The target is a DNA primase/nucleoside triphosphatase C-terminal domain-containing protein from Eubacteriales.

Target sequence: METVKRSSNNVIEFLQSEGYIRFKADSEASSKALYEAYQRWCEDNAQKPMSANRLSSELAQNESLYNVEATNNVYAAGKWVRGFIGVEVLSLLPY

Starting binder sequence: SPEARRLRAENADFRVQHQAVMDKQYALHREMRGVEFKIEDLEAAGEGDSPEARRRKALRKEMEAKDKEYVAQLEGLERALAEVKAQLRAL

Computed backbone of the complex, before any changes:
């Protein structure tokens, strides 16, 4: 398969995709979990991932657009970490 | 083949179970955040060792234990999904 270079800003495309995340009131996701889902979307779509900061900044700078809230209080792996309220990472299919 | 159909049905069932546990875990995390905020409020008010603060800290500990149960359930379902995937690849 040919390597296909897409737009250098594919974060918005990921945030509009289906099957990796869901925007839902009262849900939450850590920044790490969101970035891992984004990396899987990139792999599945022959995209080069941008930085975790680019993903987090798009959400944090556009909270009203996505109906999310940046927080330091997402529970992950026994501790409270950075992330967002209003979005969750979905179970992914094998492959 | 009949075996492939059975394995795909089994895969779908495990995925439904996995999503259901994920949903319960997120609901638990929302409750834990509310409890954490209240503990922080009590500590900021100088009431961090009050009976109310101690009750909420005990509740937090119970909820953390419940989260570990959900993590274990998810890990078990993920192993089951990996096994079904391996069997499908072998066909």
């Amino acid at each position: 398969m040919e390597t296909v270079k897409r737009s250098s800003n594919n974060v918005i495309e990921f945030l509009q995709s289906e099957g990796y995340i869901r925007f839902k009131a009262d849900s939450e996701a850590s920044s790490k979990a969101l970035y891992e889902a984004y990396q899987r979307w990139c792999e599945d779509n022959a995209q080069k991932p941008m930085s975790a900061n680019r993903l987090s900044s798009e959400l944090a700078q556009n909270e009203s657009l996505y109906n999310v809230e940046a927080t330091n209080n997402v529970y992950a792996a026994g501790k409270w970490v950075r992330g967002f309220i209003g979005v969750e990472v979905l179970s992914l299919l094998p492959y | 083949s009949p075996e492939a159909r059975r394995l795909r049905a089994e895969n779908a069932d495990f995925r439904v179970q996995h999503q259901a546990v994920m949903d319960k875990q997120y609901a638990l995390h929302r409750e834990m955040r509310g409890v954490e905020f209240k503990i922080e409020d009590l500590e900021a008010a100088g009431e961090g060792d009050s009976p109310e603060a101690r009750r909420r800290k005990a509740l937090r500990k119970e909820m953390e234990a419940k989260d570990k149960e959900y993590v274990a359930q998810l890990e078990g379902l993920e192993r089951a999904l990996a096994e079904v995937k391996a069997q499908l690849r072998a066909l």

All structures and binding effects described here are computed predictions, not measurements.

The first variant, R33P/F37I, alters the binder's first helix, where R33 forms a salt bridge with target E28 and lies against target N73, W80 and I85, and F37 also meets N73. The variant is predicted to bind far less strongly than the starting design. No reliable bound arrangement emerges. Proline probably disturbs the helix as well as removing the charge, although the two replacements cannot be separated.

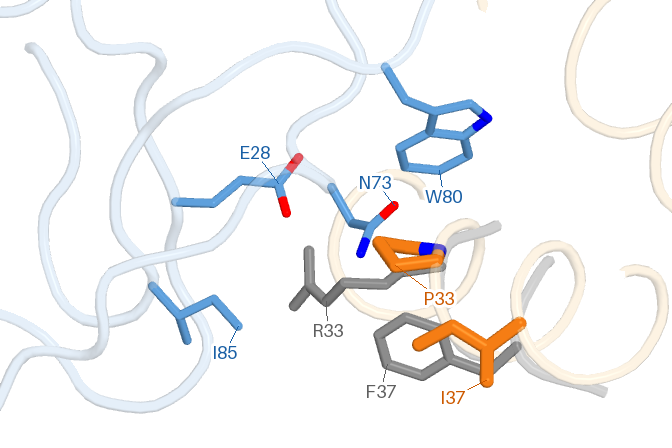
R33P/F37I laid onto the earlier design's pose, with old side chains in gray, new ones in orange, and target E28, N73, W80 and I85 in blue. These views use one predicted model apiece and draw its polar contacts as dashes; the text follows the consensus of the predictions, so the two can differ.

D67F replaces a second-helix aspartate that rests against target Y75. The predicted verdict on binding is much worse. The binder cannot be placed with confidence, perhaps because a bulky, nonpolar ring fits poorly where a small carboxylate sat.

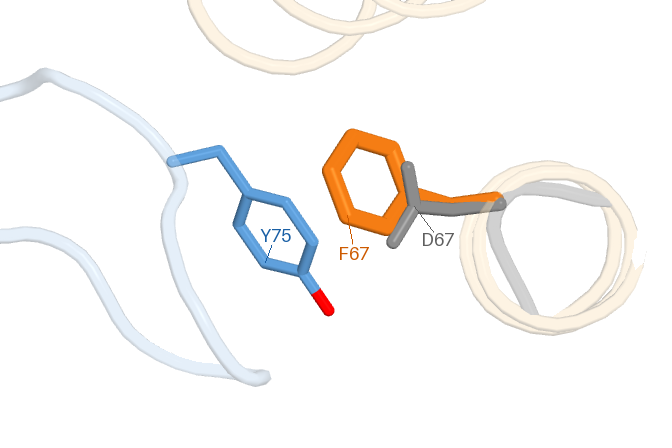
D67F laid onto the earlier pose, beside target Y75.

R15L/R33T removes two binder arginines: R15, which hydrogen-bonds to the backbone of target L92 and touches L93, and R33, the partner of target E28. Compared with the starting design, its modelled binding is judged far worse. Its position on the target is uncertain. Threonine is short and uncharged, so loss of the salt bridge is a plausible contributor.

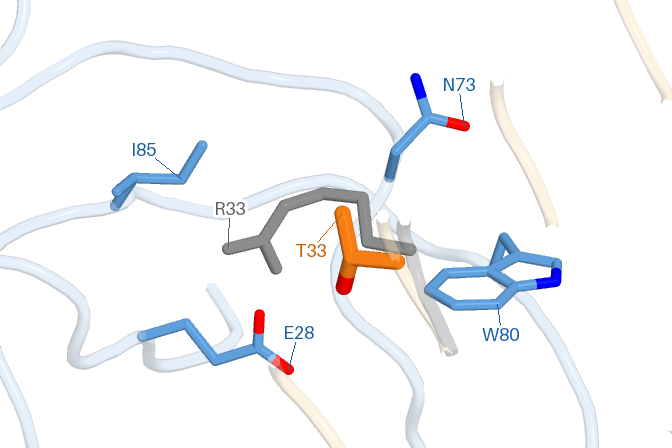
R33T laid onto the earlier pose, with target E28, N73, W80 and I85.

R33N/D67V changes both the arginine that pairs with target E28 and the aspartate beside target Y75. Following these replacements, the complex shows severely impaired predicted binding. Again no dependable pose is found. Asparagine lacks arginine's reach and charge, and valine lacks aspartate's polarity; either could be responsible.

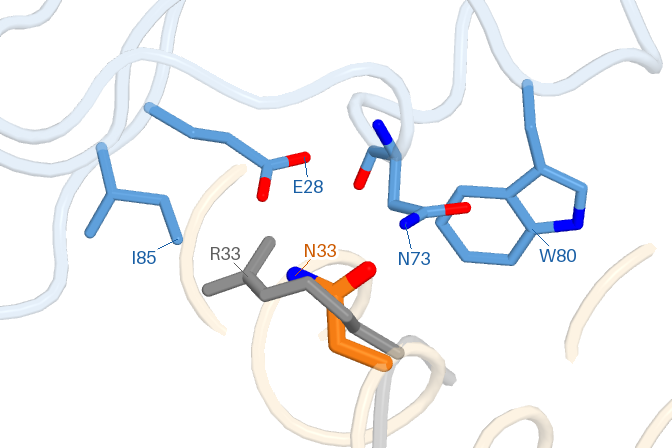
R33N laid onto the earlier pose, near target E28, N73, W80 and I85.

R15I exchanges the arginine at target L92 and L93 for a branched hydrophobic residue. With it in place, the target is predicted to be engaged better than by the starting design, and this becomes the best design so far. I15 only grazes target L92, but binder Q19 gains hydrogen bonds to target R22 and E88, and binder L81 settles against L92. Binder R30 loses its backbone bond to target D26, and binder F37 leaves target N73. The benefit may therefore come from a resettling of the interface.

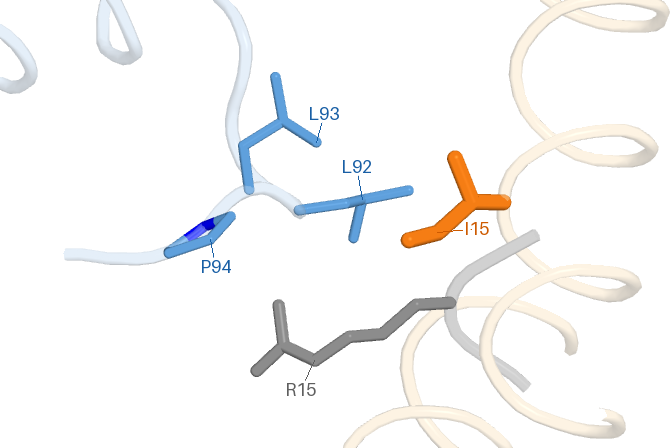
R15I with target L92, L93 and P94.

In F14L/Q19Y, the phenylalanine has no lasting target contact, whereas the glutamine bonds to target R22 and E88. The variant is predicted to bind more strongly than the best design so far, and both replacements are kept. L14 remains uninvolved, while Y19 lies against target L90 and L92 and hydrogen-bonds to the L92 backbone. Binder F37 regains target N73, and binder R89 meets target Y95. Tyrosine plausibly suits this loop by offering both a ring and a hydroxyl, though its effect is not isolated.

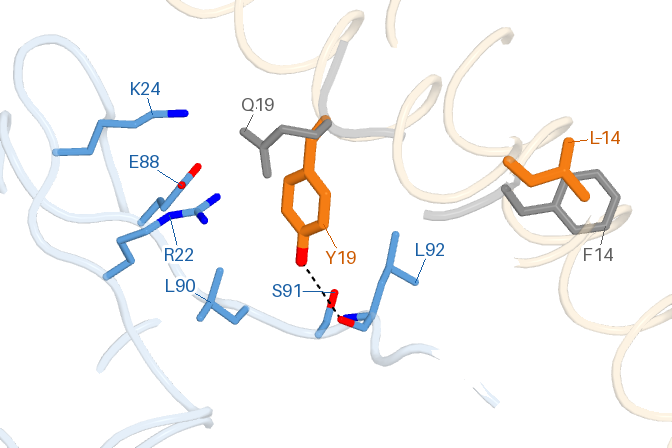
Q19Y and F14L with target R22, K24, E88, L90, S91 and L92.

H29L replaces a first-helix histidine that hydrogen-bonds to target E28 and touches both E28 and Y75. The computed verdict is a large loss of binding. Leucine still touches both residues but cannot form the hydrogen bond, which suggests that the carboxylate needs a polar partner here. Binder D23 is no longer close to the like charge of target E88, but this apparently does not compensate.

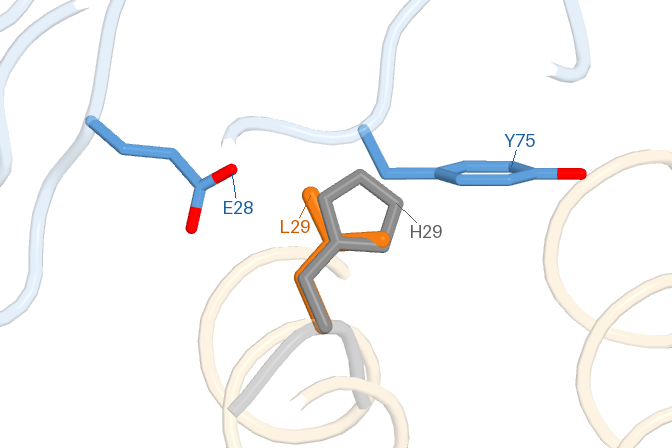
H29L with target E28 and Y75.

R30F/D67M removes the binder's salt bridge to target D26 and changes its aspartate beside target Y75. Against the best design so far, predicted binding is judged far worse. The complex has no convincing arrangement. The lost charge pair may matter, but so may placing another hydrophobic residue at position 67.

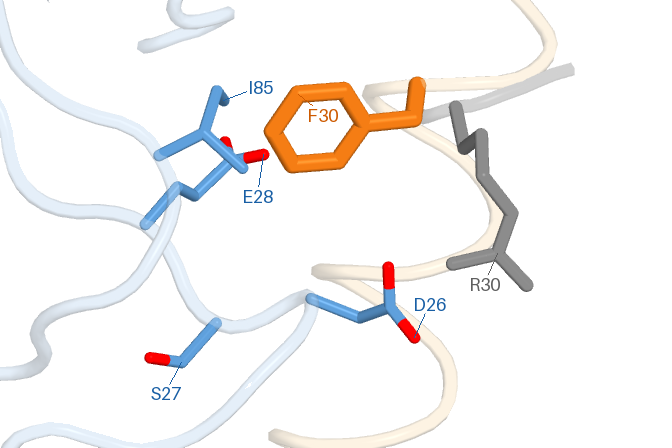
R30F laid onto the earlier pose, with target D26, S27, E28 and I85.

Q17L/L42K changes two first-helix residues that make no persistent contact with the target. Following these replacements, predicted binding is essentially unchanged, and neither is kept. The new side chains also stay clear of the target. Contacts of binder Y26 with target D26 and binder F37 with target N73 lapse, seemingly at little cost.

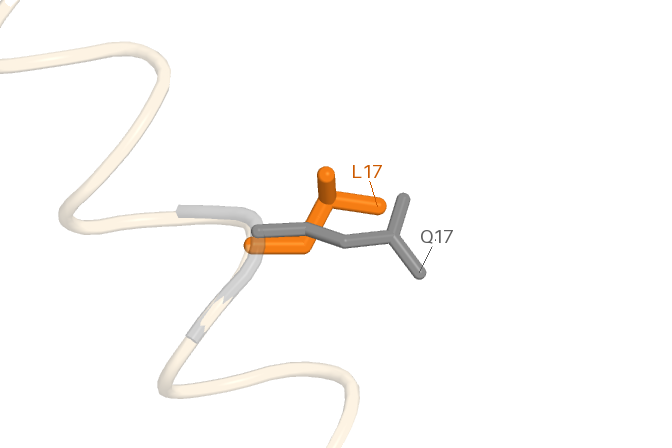
Q17L, with no target residue near enough to be drawn.

E64A shortens a second-helix glutamate that only brushes target Y75. With alanine in place, the target is expected to be engaged about as well as before, and the replacement is not adopted. Alanine makes the same marginal contact, so the carboxylate probably contributes little.

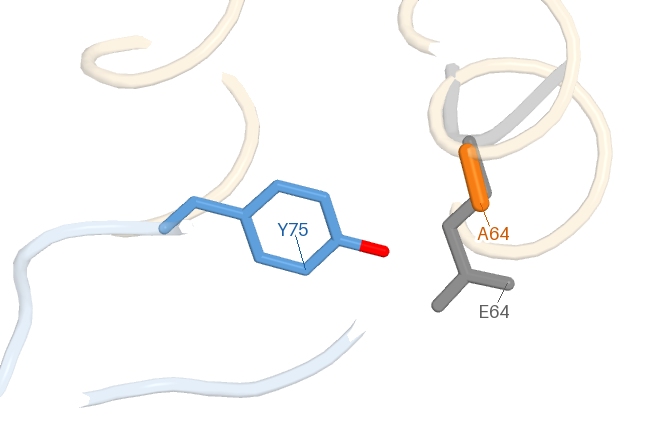
E64A with target Y75.

E36K/L81D reverses a first-helix charge at the edge of target W80 and makes a second-helix leucine on target L92 acidic. This variant is predicted to bind more strongly, and it becomes the best design so far. K36 hydrogen-bonds to target N73 and lies along W80, while D81 retains the L92 contact. Binder N11, Y19 and K85 gain hydrogen bonds to the backbone of target Y95, S91 and L93, respectively. Lysine's long chain and terminal amine may suit an aromatic ring beside an amide, but the gain belongs to the pair.

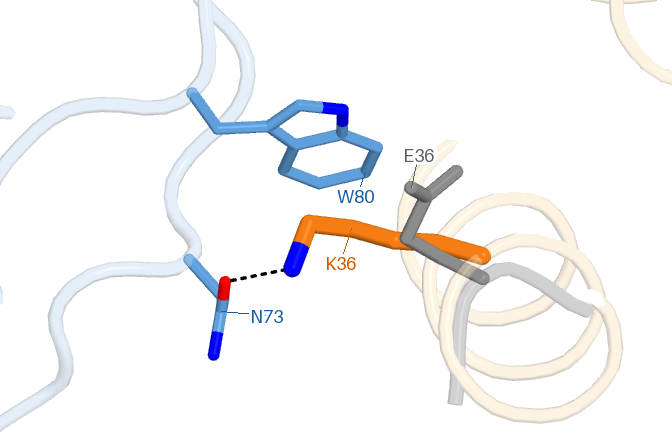
E36K with target N73 and W80.

D23W/R33W replaces two charged binder residues. D23 pairs with target K24 while lying near the like-charged E88, and R33 pairs with target E28 and contacts N73 and W80. The predicted verdict is weaker binding. W23 touches target K24 and hydrogen-bonds to E88, and W33 keeps a backbone bond to target N73 while covering W80 and I85. Both salt bridges are gone, however, and binder Y19 trades some contact with target S91 and L92 for R22. Aromatic bulk seems an inadequate substitute for the charge pairs.

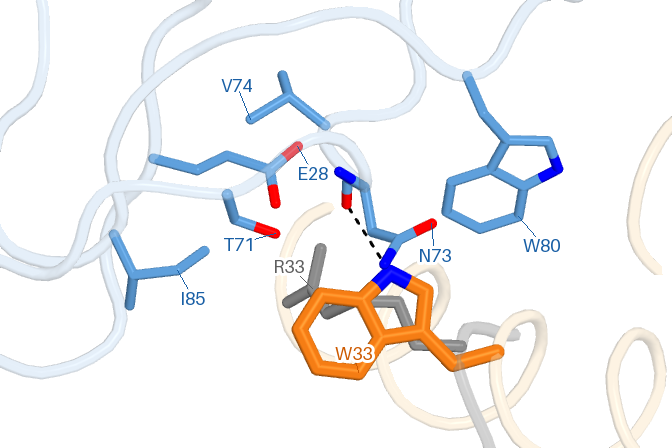
R33W with target E28, T71, N73, V74, W80 and I85.

E78D shortens a second-helix acid that rests on target L92. Compared with the best design so far, its modelled binding is judged about equivalent, and E78 stays. Aspartate preserves the contact, suggesting that exact length matters little here.

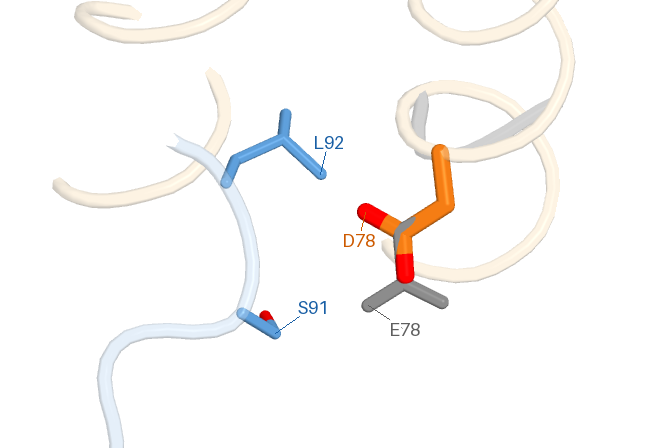
E78D with target S91 and L92.

Y19Q/Y26H replaces two binder tyrosines: Y19, on the target loop from L90 to L92, and Y26, which spans target D26, S27 and E28 and hydrogen-bonds to E88. Following this change, the complex shows impaired predicted binding. H26 retains most of these contacts, but Q19 leaves the loop for target R22 and E88. Binder I15 and D81 also lose contacts with that loop, while others shift around target Y75 and E88. A looser hold on the loop is a likely cause, though H26 may share responsibility.

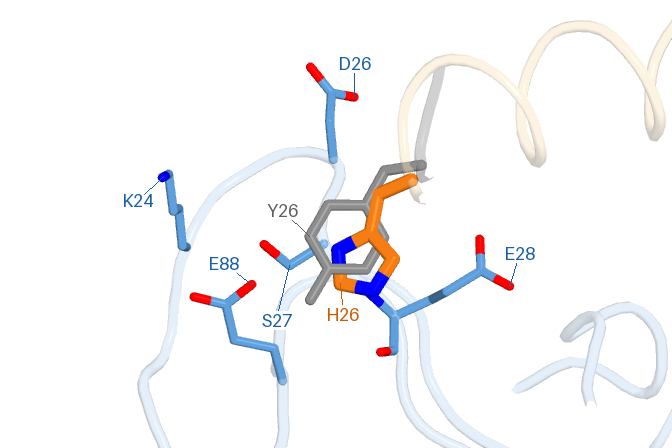
Y26H with target K24, D26, S27, E28 and E88.

Y26R/E78S changes the same binder Y26 together with the glutamate on target L92. With these in place, the target is predicted to be engaged less well than by the best design so far. R26 forms a salt bridge with target E88 but approaches the positive R22 and K24, and binder D23 loses its pairing with K24. S78 scarcely reaches target L92. Repulsion and reduced packing could both contribute.

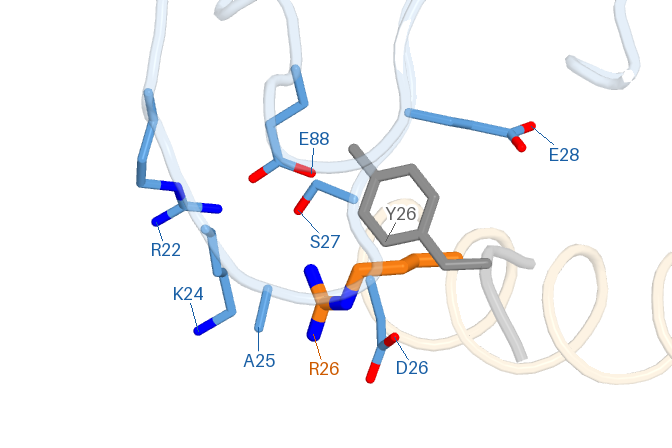
Y26R with target R22, K24, D26, E28 and E88 among its neighbours.

Y26K/R33K substitutes lysine for the tyrosine bonded to target E88 and the arginine paired with target E28. The variant is predicted to bind less strongly than the best design so far. K26 forms salt bridges with target D26 and E88 but sits near target K24. K33 keeps the E28 pairing without the backbone bond to target N73, and binder Y19 loses its hold on target S91 and L92. Extra salt bridges apparently do not repay these losses.

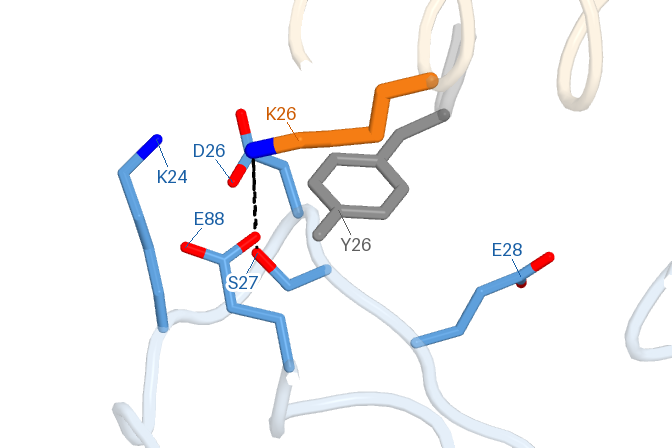
Y26K with target K24, D26, S27, E28 and E88.

N11Q/M22K alters a binder asparagine bonded to the backbone of target Y95 and a methionine that skims target E88 and V89. The computed verdict is that binding holds about steady, and neither replacement is retained. Q11 keeps the hydrogen bond and K22 makes no lasting contact, so little of importance seems to change.

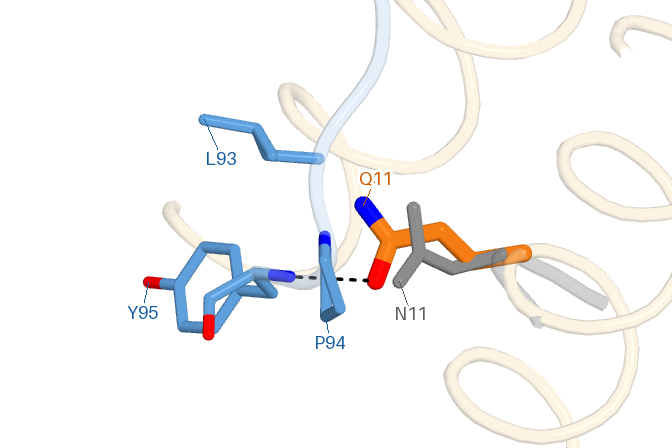
N11Q with target L93, P94 and Y95.

The best design overall carries F14L/R15I/Q19Y/E36K/L81D. It has a confidently modelled interface and is predicted to bind far better than the starting design.

Final binder sequence: SPEARRLRAENADLIVQHYAVMDKQYALHREMRGVKFKIEDLEAAGEGDSPEARRRKALRKEMEAKDKEYVAQLEGLERADAEVKAQLRAL

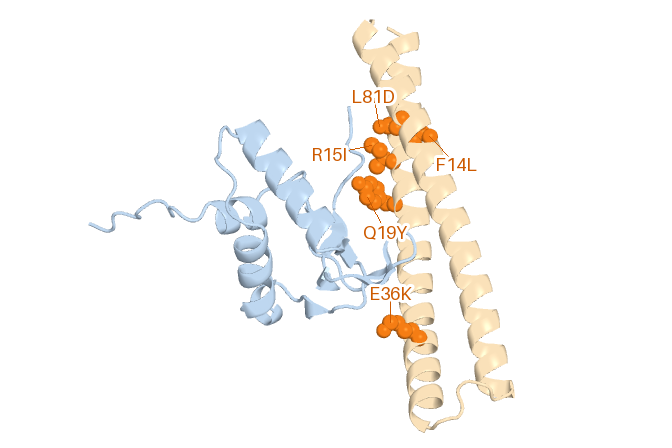
The final complex, with the target in pale blue, the binder in pale orange and side chains that differ from the start as orange spheres.

The predictions favor a binder whose first helix carries most of the interface. Along the target loop from L90 to Y95, they favor hydrophobic isoleucine at binder position 15 and tyrosine at 19, supported by backbone hydrogen bonds from binder N11 and K85. Where target K24, D26, E28 and E88 present mixed charges, they favor a neutral tyrosine at binder position 26, a hydrogen-bonding histidine at 29, and complementary charges from D23, R30 and R33. Beside target N73 and W80, long, positive side chains appear suitable: arginine at 33 and lysine at 36, the latter assessed only together with D81. On the second helix, aspartate is preferred at 67, beside target Y75.

The clearest changes to avoid are leucine at binder position 29 and phenylalanine at 67, each very costly alone in the predictions. Every variant that replaces binder Y26 or R33 also fares worse, although each includes a second replacement. The changes tried at binder positions 11, 17, 22, 42, 64 and 78 are tolerated but bring no predicted gain.